# A nanobody against bacterial guanylate kinase

The surface covered by this nanobody ran from the target's glycine-rich phosphate-binding loop, across strands carrying acidic side chains, to a patch rich in tyrosine. The target was a bacterial guanylate kinase, the enzyme that converts GMP to GDP. All structures and binding effects described here were computed, not measured.

Target sequence: MERRLATDTDDGLLLIISGPSGVGKTTITRGVERSVPDSVFSVSATTRAKTDADVEGVDYHFVSDEEFERMRAADAFLETAGVYGKKYGTPRAWVVEQLKRGRLVILEIDVQGAMQVKGKMPEAFAVFILPPTEEVLLQRLRERKRESEEQIQKRFAAATREIAQARECGVYDVFIVNEKLDEALREAVKRVQAERARRRGK

Starting nanobody: QLQLVESGGGLVQAGGSMRLSCAASGSISNYDMGWHRQAPGKQRELVAAIVDDSTNYDDSVKGRFTISRDNTKNTVYLQMNSLKVEDTAVYYCARVDHGRGSPEFYWGQGTQVTVSS

Co-folded model of the target and the binder:
Amino acid sequence: MERRLATDTDDGLLLIISGPSGVGKTTITRGVERSVPDSVFSVSATTRAKTDADVEGVDYHFVSDEEFERMRAADAFLETAGVYGKKYGTPRAWVVEQLKRGRLVILEIDVQGAMQVKGKMPEAFAVFILPPTEEVLLQRLRERKRESEEQIQKRFAAATREIAQARECGVYDVFIVNEKLDEALREAVKRVQAERARRRGK
Amino acid sequence: QLQLVESGGGLVQAGGSMRLSCAASGSISNYDMGWHRQAPGKQRELVAAIVDDSTNYDDSVKGRFTISRDNTKNTVYLQMNSLKVEDTAVYYCARVDHGRGSPEFYWGQGTQVTVSS
């Protein structure tokens, strides 16, 4: 029987952070990681070749195509993605173990990955980071309602297809506009801690 | 911030040829690069990619399209031959950045290719 450590808690939360390229989601993710002492970042498995610049177990878990397929067939991933024939996935067992220790587990994944994770772990807390220009533009276009939805979607889709998908898919609990990085980071941490507190009161 | 700008699109008759270019504001060396397309009412789909030392093609364009790159000019090309009406779409250039999490796509704004019969 494994002994509980004095630092173990029942306060685990799976945090998904998504956002379009260039919105600053990686900076916010690293900021949350540094700001929340009991947080850990989930290191993905990948079939891409390890380079001299990579550190095994820090950048990725580098696995063969064969091992990745064995893991996929055994349902060992919370989500997977394919990128030009290379595969990426979030190992489930490690995430579950960290959650049992009461940690904030951080996944930085796209909208398709978030949908997969929510399908397997509906209790995940999903946050989407928005650019200030795209959010303001969409709000203005829709508030006026004199332009057709087709015209609005064409202009918005040219640069922000992932944002539209994030709003439509229904998996995101919180949308945070990153206009000022320190404010967006504080809001992200605030929302995470509020959700953890809400769950404790149950 | 990386910018990708596609050019070379336009109107062409079926059977014709066209070359698309994608100029990057930063390095494309050591990154996977791709061309995608989105036809009206359809999802964006991969057309061709350069991955490490290899090229990949969608079956519908294999033998007709060739992807290449010039790392010294930070430019990716798509040579399209024997064009069909079904090739009509907005063509997008992409660069894939790897980090600790899921890889991140950087997209251009696209260039329209219209193939008339």
């Amino acid at each position: 029987m494994e002994r509980r450590l004095a630092t173990d808690t029942d306060d685990g939360l799976l945090l998904i952070i998504s956002g379009p390229s260039g919105v600053g989601k990686t900076t916010i993710t690293r900021g949350v990681e540094r700001s929340v002492p009991d947080s850990v970042f989930s290191v993905s498995a990948t079939t891409r070749a390890k380079t001299d610049a990579d550190v095994e177990g820090v950048d990725y878990h580098f696995v063969s195509d064969e091992e990745f397929e064995r893991m996929r067939a055994a349902d060992a991933f919370l989500e997977t993605a394919g990128v030009y024939g290379k595969k990426y996935g979030t190992p489930r067992a490690w995430v579950v173990e960290q959650l049992k220790r009461g940690r904030l587990v951080i996944l930085e994944i796209d909208v398709q990955g978030a949908m997969q994770v929510k399908g397997k772990m509906p209790e995940a807390f999903a946050v989407f980071i928005l650019p200030p220009t795209e959010e303001v533009l969409l709000q203005r276009l829709r508030e006026r309602k004199r332009e057709s939805e087709e015209q609005i979607q064409k202009r918005f889709a040219a640069a922000t297809r992932e944002i539209a998908q994030a709003r439509e898919c229904g998996v995101y609990d919180v949308f945070i506009v990153n206009e000022k990085l320190d404010e967006a980071l504080r809001e992200a941490v605030k929302r995470v801690q509020a959700e953890r507190a809400r769950r404790r009161g149950k | 911030q990386l910018q990708l700008v596609e050019s070379g699109g336009g109107l062409v008759q079926a059977g014709g040829s066209m070359r698309l270019s994608c100029a990057a504001s930063g390095s494309i060396s050591n990154y996977d690069m791709g061309w995608h397309r989105q036809a009206p009412g359809k999802q964006r789909e991969l057309v061709a990619a350069i991955v490490d030392d290899s090229t990949n093609y969608d079956d519908s364009v294999k033998g007709r399209f060739t992807i290449s790159r010039d790392n010294t000019k930070n430019t990716v090309y798509l040579q399209m031959n024997s064009l069909k009406v079904e090739d009509t779409a907005v063509y997008y250039c992409a660069r894939v950045d790897h980090g600790r999490g899921s890889p991140e796509f950087y997209w251009g704004q696209g260039t329209q290719v219209t193939v008339s019969s």

Residues are numbered sequentially along each chain, not by an antibody scheme. In the starting model, binder residues from CDR1, CDR2 and the framework gathered around target Y84, while CDR3 reached from there toward target S21, Y60 and E108. Each variant was made from the parent, meaning the best design so far.

## S to T at position 102, E to Q at position 104

With these two CDR3 swaps, predicted binding improved. Binder T102 kept serine's backbone hydrogen bond to target E108 and leaned on target D110 instead of I109. Binder E104 had contacted target S21 and G22 and formed a salt bridge with K25, but sat near the like-charged E108. Neutral Q104 traded all of this for a hydrogen bond to the backbone of target G19.

Elsewhere, binder R100 gained a salt bridge to target E108, and binder G99 lost its hydrogen bond to target Y60. Relief of charge repulsion may have helped, though neither swap was tested alone. This variant became the parent.

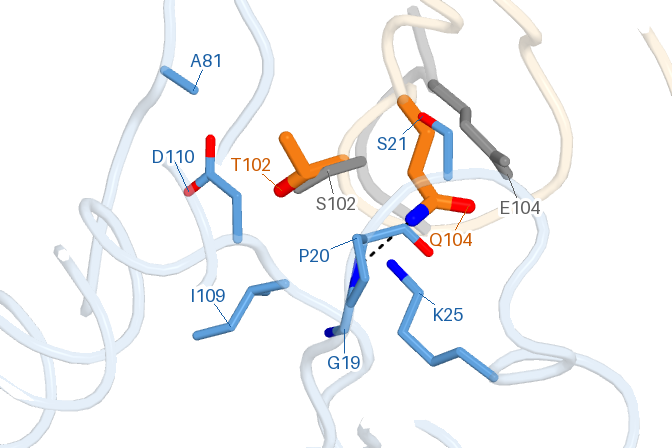
S to T at position 102 and E to Q at position 104, with old side chains gray, new ones orange, and target residues including G19, K25 and D110 blue. Each close-up shows one of several predicted models, with close polar atoms joined by dashes; the description keeps to bonds found in a majority of the models.

## G to R at position 34

Modelled binding under this CDR1 swap was severely impaired. The glycine had only grazed target Y84, and the arginine variant could not be placed reliably. There was probably too little room beside the tyrosine for a long side chain.

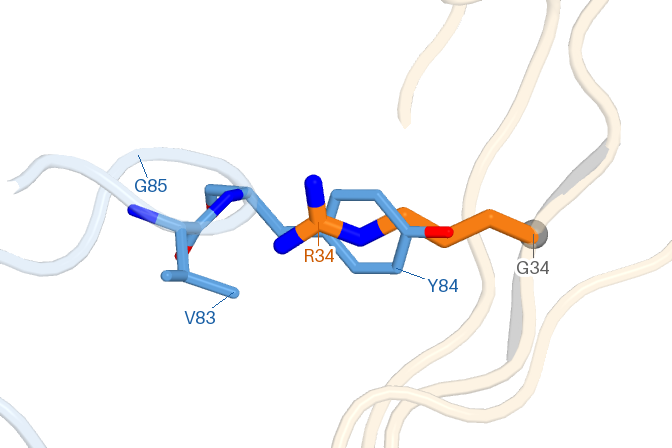
G to R at position 34, laid onto the parent's pose beside target V83, Y84 and G85.

## T to P at position 102

The predicted interaction with the target suffered. Proline rested against target I109, but the backbone hydrogen bond to target E108 disappeared and the pose shifted. New contacts formed with target Y60 and S44, while salt bridges from binder D52 to target K86 and binder R100 to target E108 were lost. Proline's rigid backbone and missing amide hydrogen plausibly disrupted the pairing with E108.

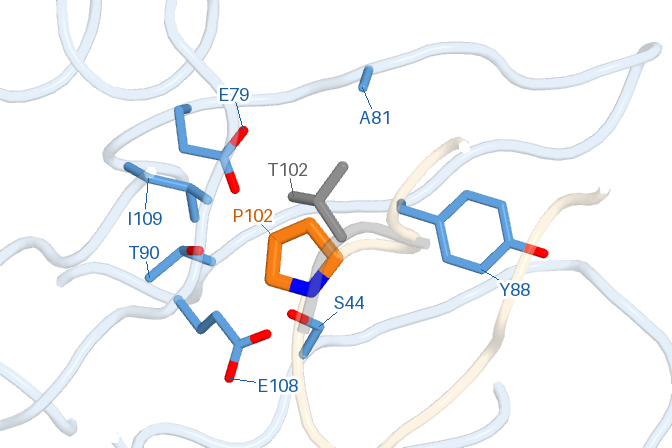
T to P at position 102, with target S44, E108 and I109.

## H to Y at position 98

For this binder, the swap was computed to be roughly neutral. Histidine had lain against target R48 and Y88 and hydrogen-bonded to the latter. Tyrosine kept only the R48 contact, suggesting that the bond to Y88 was dispensable. The parent was retained.

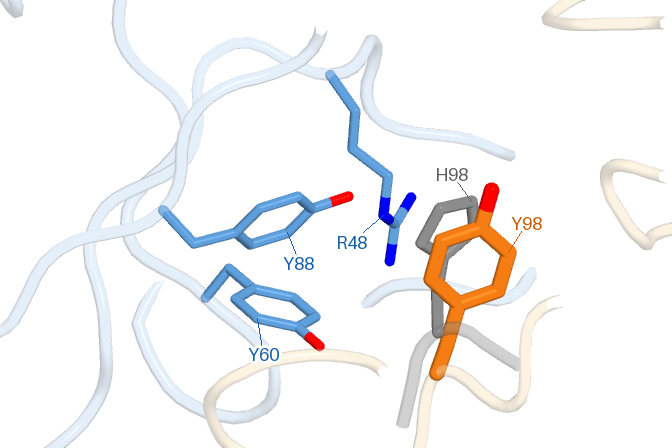
H to Y at position 98, with target R48, Y60 and Y88.

## A to S at position 49

With this CDR2 swap, predicted binding was essentially unaffected. Serine touched target Y84 as alanine had, so either small side chain seemed acceptable. Binder G34 gained a backbone hydrogen bond to that tyrosine, while binder D52 lost its salt bridge to target K86. The swap was not carried forward.

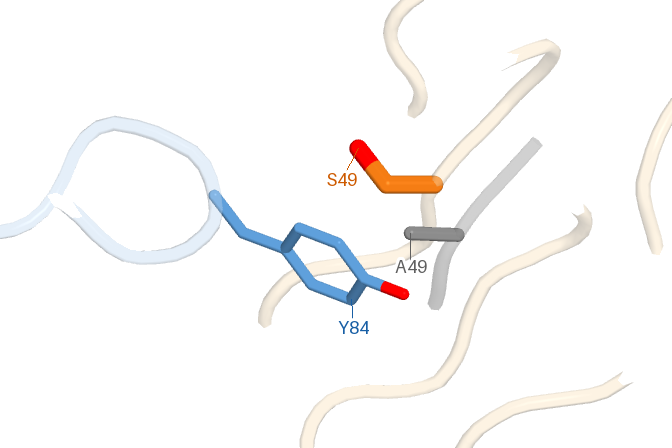
A to S at position 49, beside target Y84.

## V to I at position 96, T to S at position 102

Computed binding under this pair was greatly impaired. Isoleucine still met target V83 and Y84. Serine kept the backbone bond to target E108 but lost threonine's contact with D110. Binder R100 lost its salt bridge to target E108, although binder D32 gained one to target K86. Crowding at 96 or looser packing at 102 could have contributed, but these modest changes did not readily explain so large a drop.

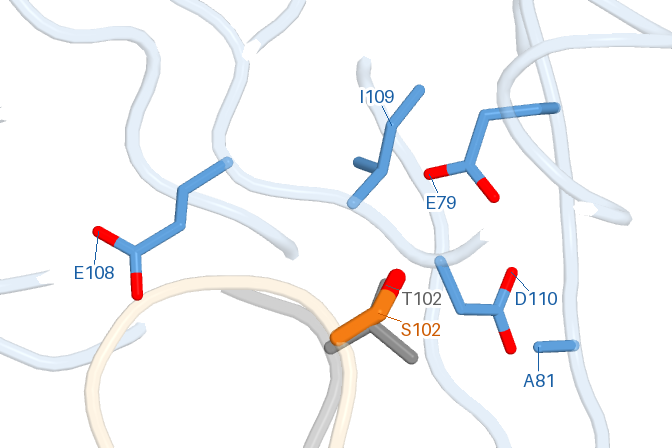
T to S at position 102, with target E108, I109 and D110.

## R to Y at position 100

The modelled interaction suffered heavily. Arginine had formed salt bridges with target E33 and E108 and lain against F41, despite the nearby positive charge of target R30. The tyrosine variant gave no trustworthy pose, suggesting that an aromatic ring could not replace the charge pairing.

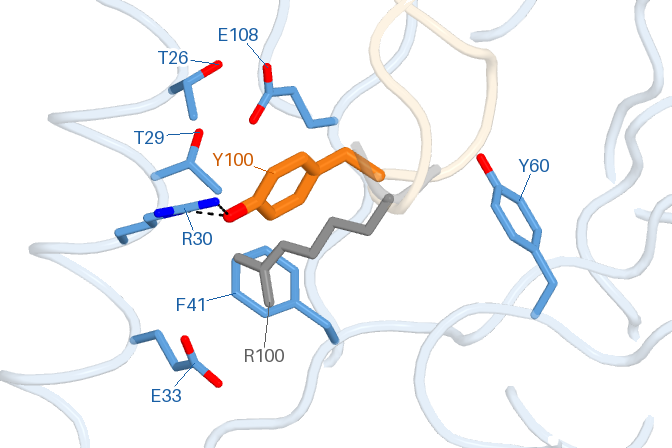
R to Y at position 100, with target R30, E33, F41 and E108.

## V to S at position 96

This swap was predicted to hinder binding severely. Valine had supplied a nonpolar surface to target V83 and Y84, and with serine the binder's placement became uncertain. A small polar group was probably a poor partner for that hydrophobic patch.

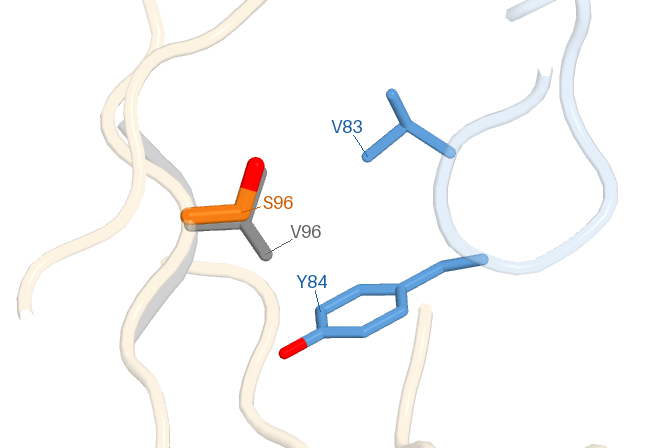
V to S at position 96, beside target V83 and Y84.

## R to S at position 100

With serine here, predicted binding fell sharply, and no dependable pose emerged. Serine had neither the charge nor the reach that linked arginine to target E33 and E108. Since bulky tyrosine had also fared badly, size alone seemed an unlikely explanation.

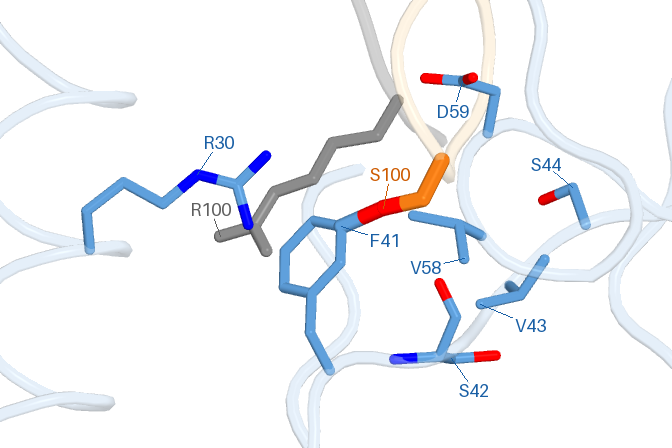
R to S at position 100, with target R30, F41 and S44.

## D to E at position 52, R to H at position 100

Expected binding under these swaps was much weaker, and the pose was unresolved. Binder D52 had paired with target K86, and glutamate kept that charge on a longer arm. Histidine, shorter than arginine and mostly neutral, was unlikely to bridge target E33 and E108. The earlier swaps at 100 made it the likelier cause, but the effect at 52 was not isolated.

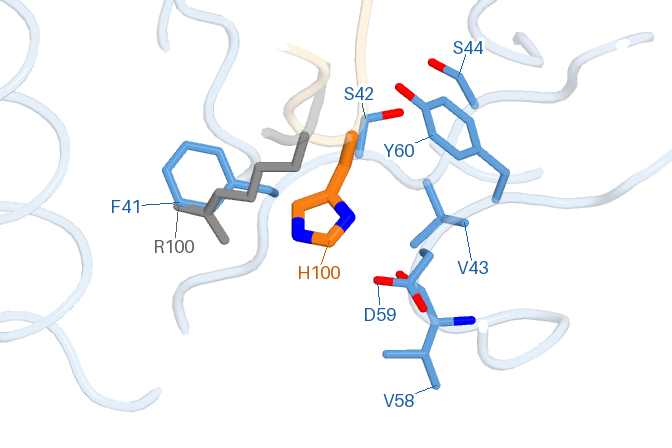
R to H at position 100, with target F41, D59 and Y60.

## G to R at position 99, T to V at position 102

The computed interaction suffered badly, leaving no credible pose. Binder G99 had only brushed target Y60, and arginine may have crowded or stiffened the loop. Valine kept threonine's shape but removed its hydroxyl near target E108 and D110. Either change could have been responsible.

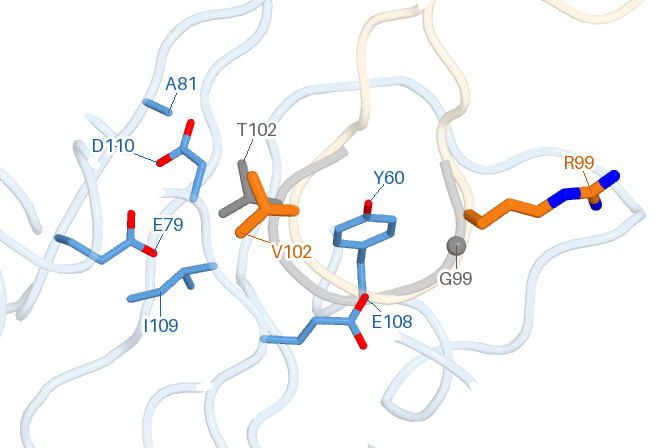
G to R at position 99 and T to V at position 102, with target Y60, E108 and D110.

## P to A at position 103

For this binder, alanine strongly hindered predicted binding. Proline had nestled against target V83 and Y88, and without it the complex could not be modelled with confidence. Its ring probably both supplied packing and held CDR3 in shape.

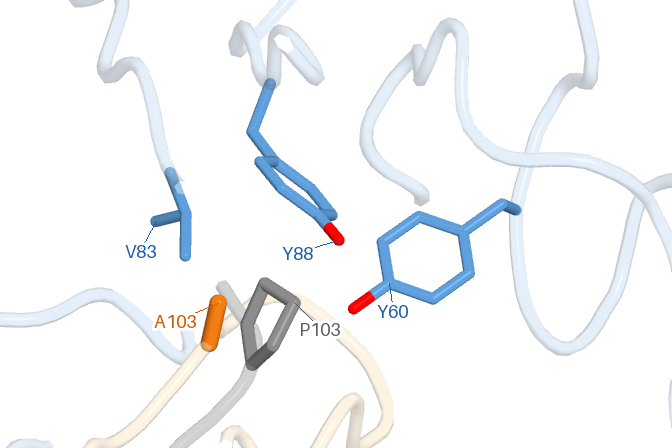
P to A at position 103, with target Y60, V83 and Y88.

## G to F at position 34

With phenylalanine here, modelled binding dropped steeply. Glycine had made only glancing contact with target Y84, and the variant had no reliable placement. An aromatic side chain had now fared as poorly as a charged one, pointing to lack of space.

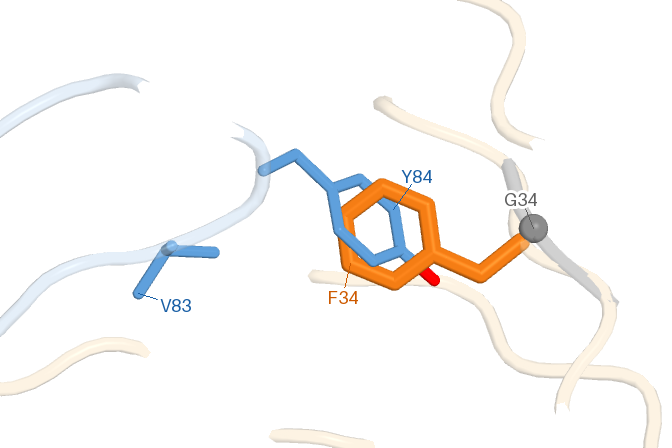
G to F at position 34, laid onto the parent's pose beside target V83 and Y84.

## T to E at position 102, F to D at position 105

Predicted binding under this pair was severely impaired, with no convincing pose. Glutamate would have brought negative charge close to target E108 and D110. Aspartate removed the ring with which binder F105 had covered target V83 and Y84. Repulsion and lost packing were both plausible and could not be separated.

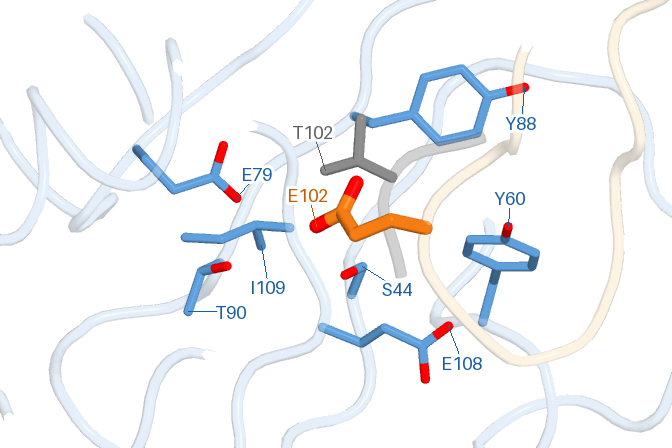
T to E at position 102, laid onto the parent's pose near target E79, E108 and I109.

## H to N at position 98, F to D at position 105

The modelled interaction suffered greatly, and the new contacts could not be established. Binder H98 had touched target R48 and Y88, while binder F105 had met target V83 and Y84 and bonded through its backbone to S21. Both variants carrying D105 fared badly, which cast suspicion on it, although it was never tested alone.

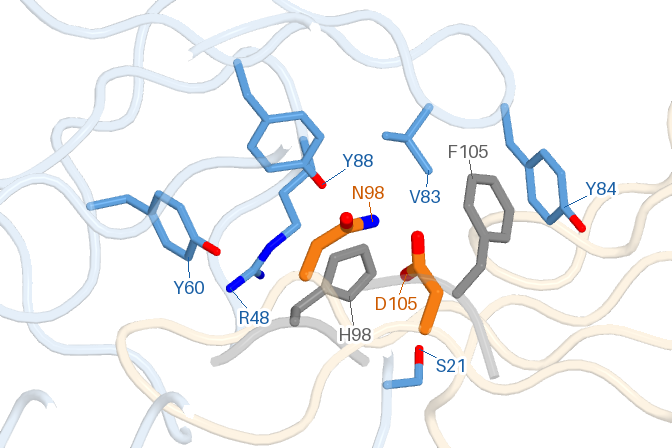
H to N at position 98 and F to D at position 105, laid onto the parent's pose with target R48, V83, Y84 and Y88.

## T to P at position 102, P to A at position 103

Moving the proline back one place greatly hindered computed binding and left the pose in doubt. Each swap had been unfavorable alone. Proline at 102 apparently could not replace the packing of binder P103 against target V83 and Y88.

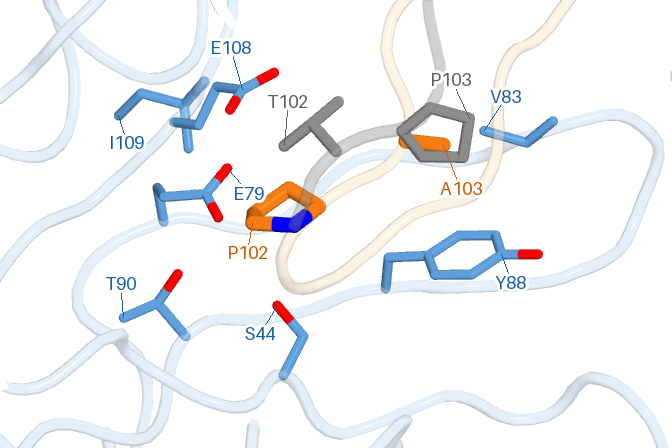
T to P at position 102 and P to A at position 103, with target V83, Y88 and E108.

## R to V at position 100, T to K at position 102

With these swaps, predicted binding deteriorated sharply, and no pose was dependable. Valine could not form arginine's salt bridges to target E33 and E108. Lysine offered a positive charge where threonine had met target E108 and D110, but it either failed to compensate or did harm of its own.

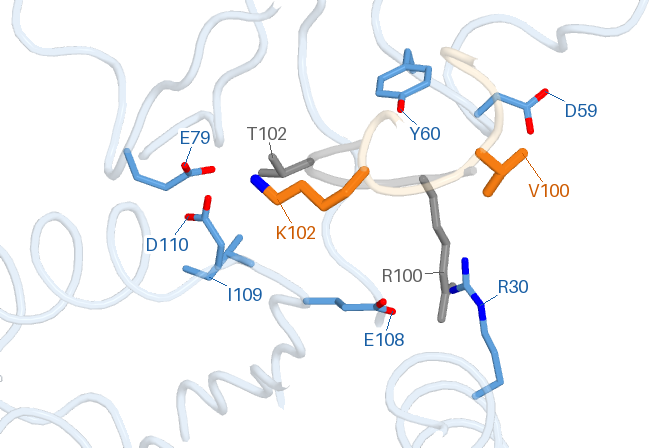
R to V at position 100 and T to K at position 102, with target R30, E79, E108 and D110.

## V to P at position 96

Modelled binding under this swap was improved. Proline sat against target V83 and Y84 as valine had, and binder D32 gained a salt bridge to target K86. That bridge had also appeared in the poorly performing I96 variant, so it was no guarantee of improvement. Proline may have steadied the base of CDR3 while preserving the nonpolar surface that serine lacked. The swap was kept.

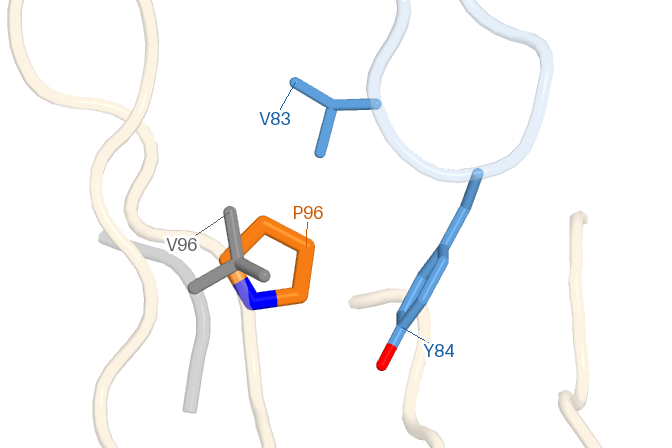
V to P at position 96, beside target V83 and Y84.

## The final design

The best design combined V to P at position 96, S to T at position 102 and E to Q at position 104. Its predicted binding was far better than that of the starting nanobody, and its interface was modelled with moderate confidence.

Final sequence: QLQLVESGGGLVQAGGSMRLSCAASGSISNYDMGWHRQAPGKQRELVAAIVDDSTNYDDSVKGRFTISRDNTKNTVYLQMNSLKVEDTAVYYCARPDHGRGTPQFYWGQGTQVTVSS

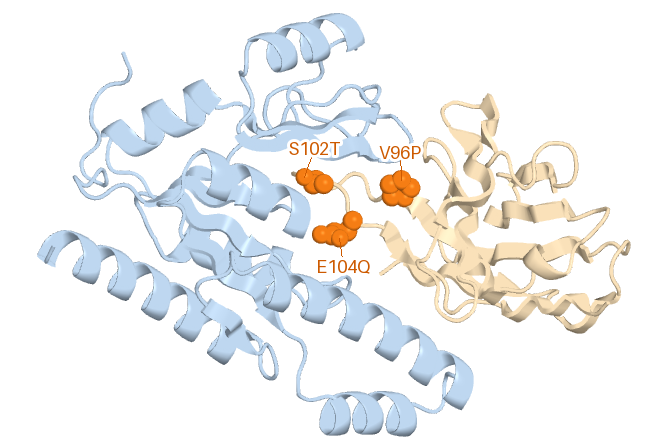
The final complex, with the target pale blue, the binder pale orange, and binder P96, T102 and Q104 as orange spheres.

## What this target wants from a binder

The predictions favored a close, largely nonpolar fit around target V83 and Y84. Binder P96 and F105 touched both, P103 linked target V83 and Y88, and framework H36 and L46 lay against target Y84, with H36 adding a hydrogen bond. Alongside them, acidic binder D32 and D52 paired with target K86.

Toward the acidic part of the site, the predictions favored a long, positive arginine at binder position 100, reaching target E33 and E108. Small, polar T102 and neutral Q104 were favored as a pair. Binder G99 and G101 offered their backbones to target Y60.

Serine at 49 and tyrosine at 98 were tolerated without predicted gain. The changes to avoid were bulk at 34, serine at 96, replacement of R100, proline at 102 and alanine at 103. Aspartate at 105 also looked unfavorable, on the weaker evidence of paired swaps.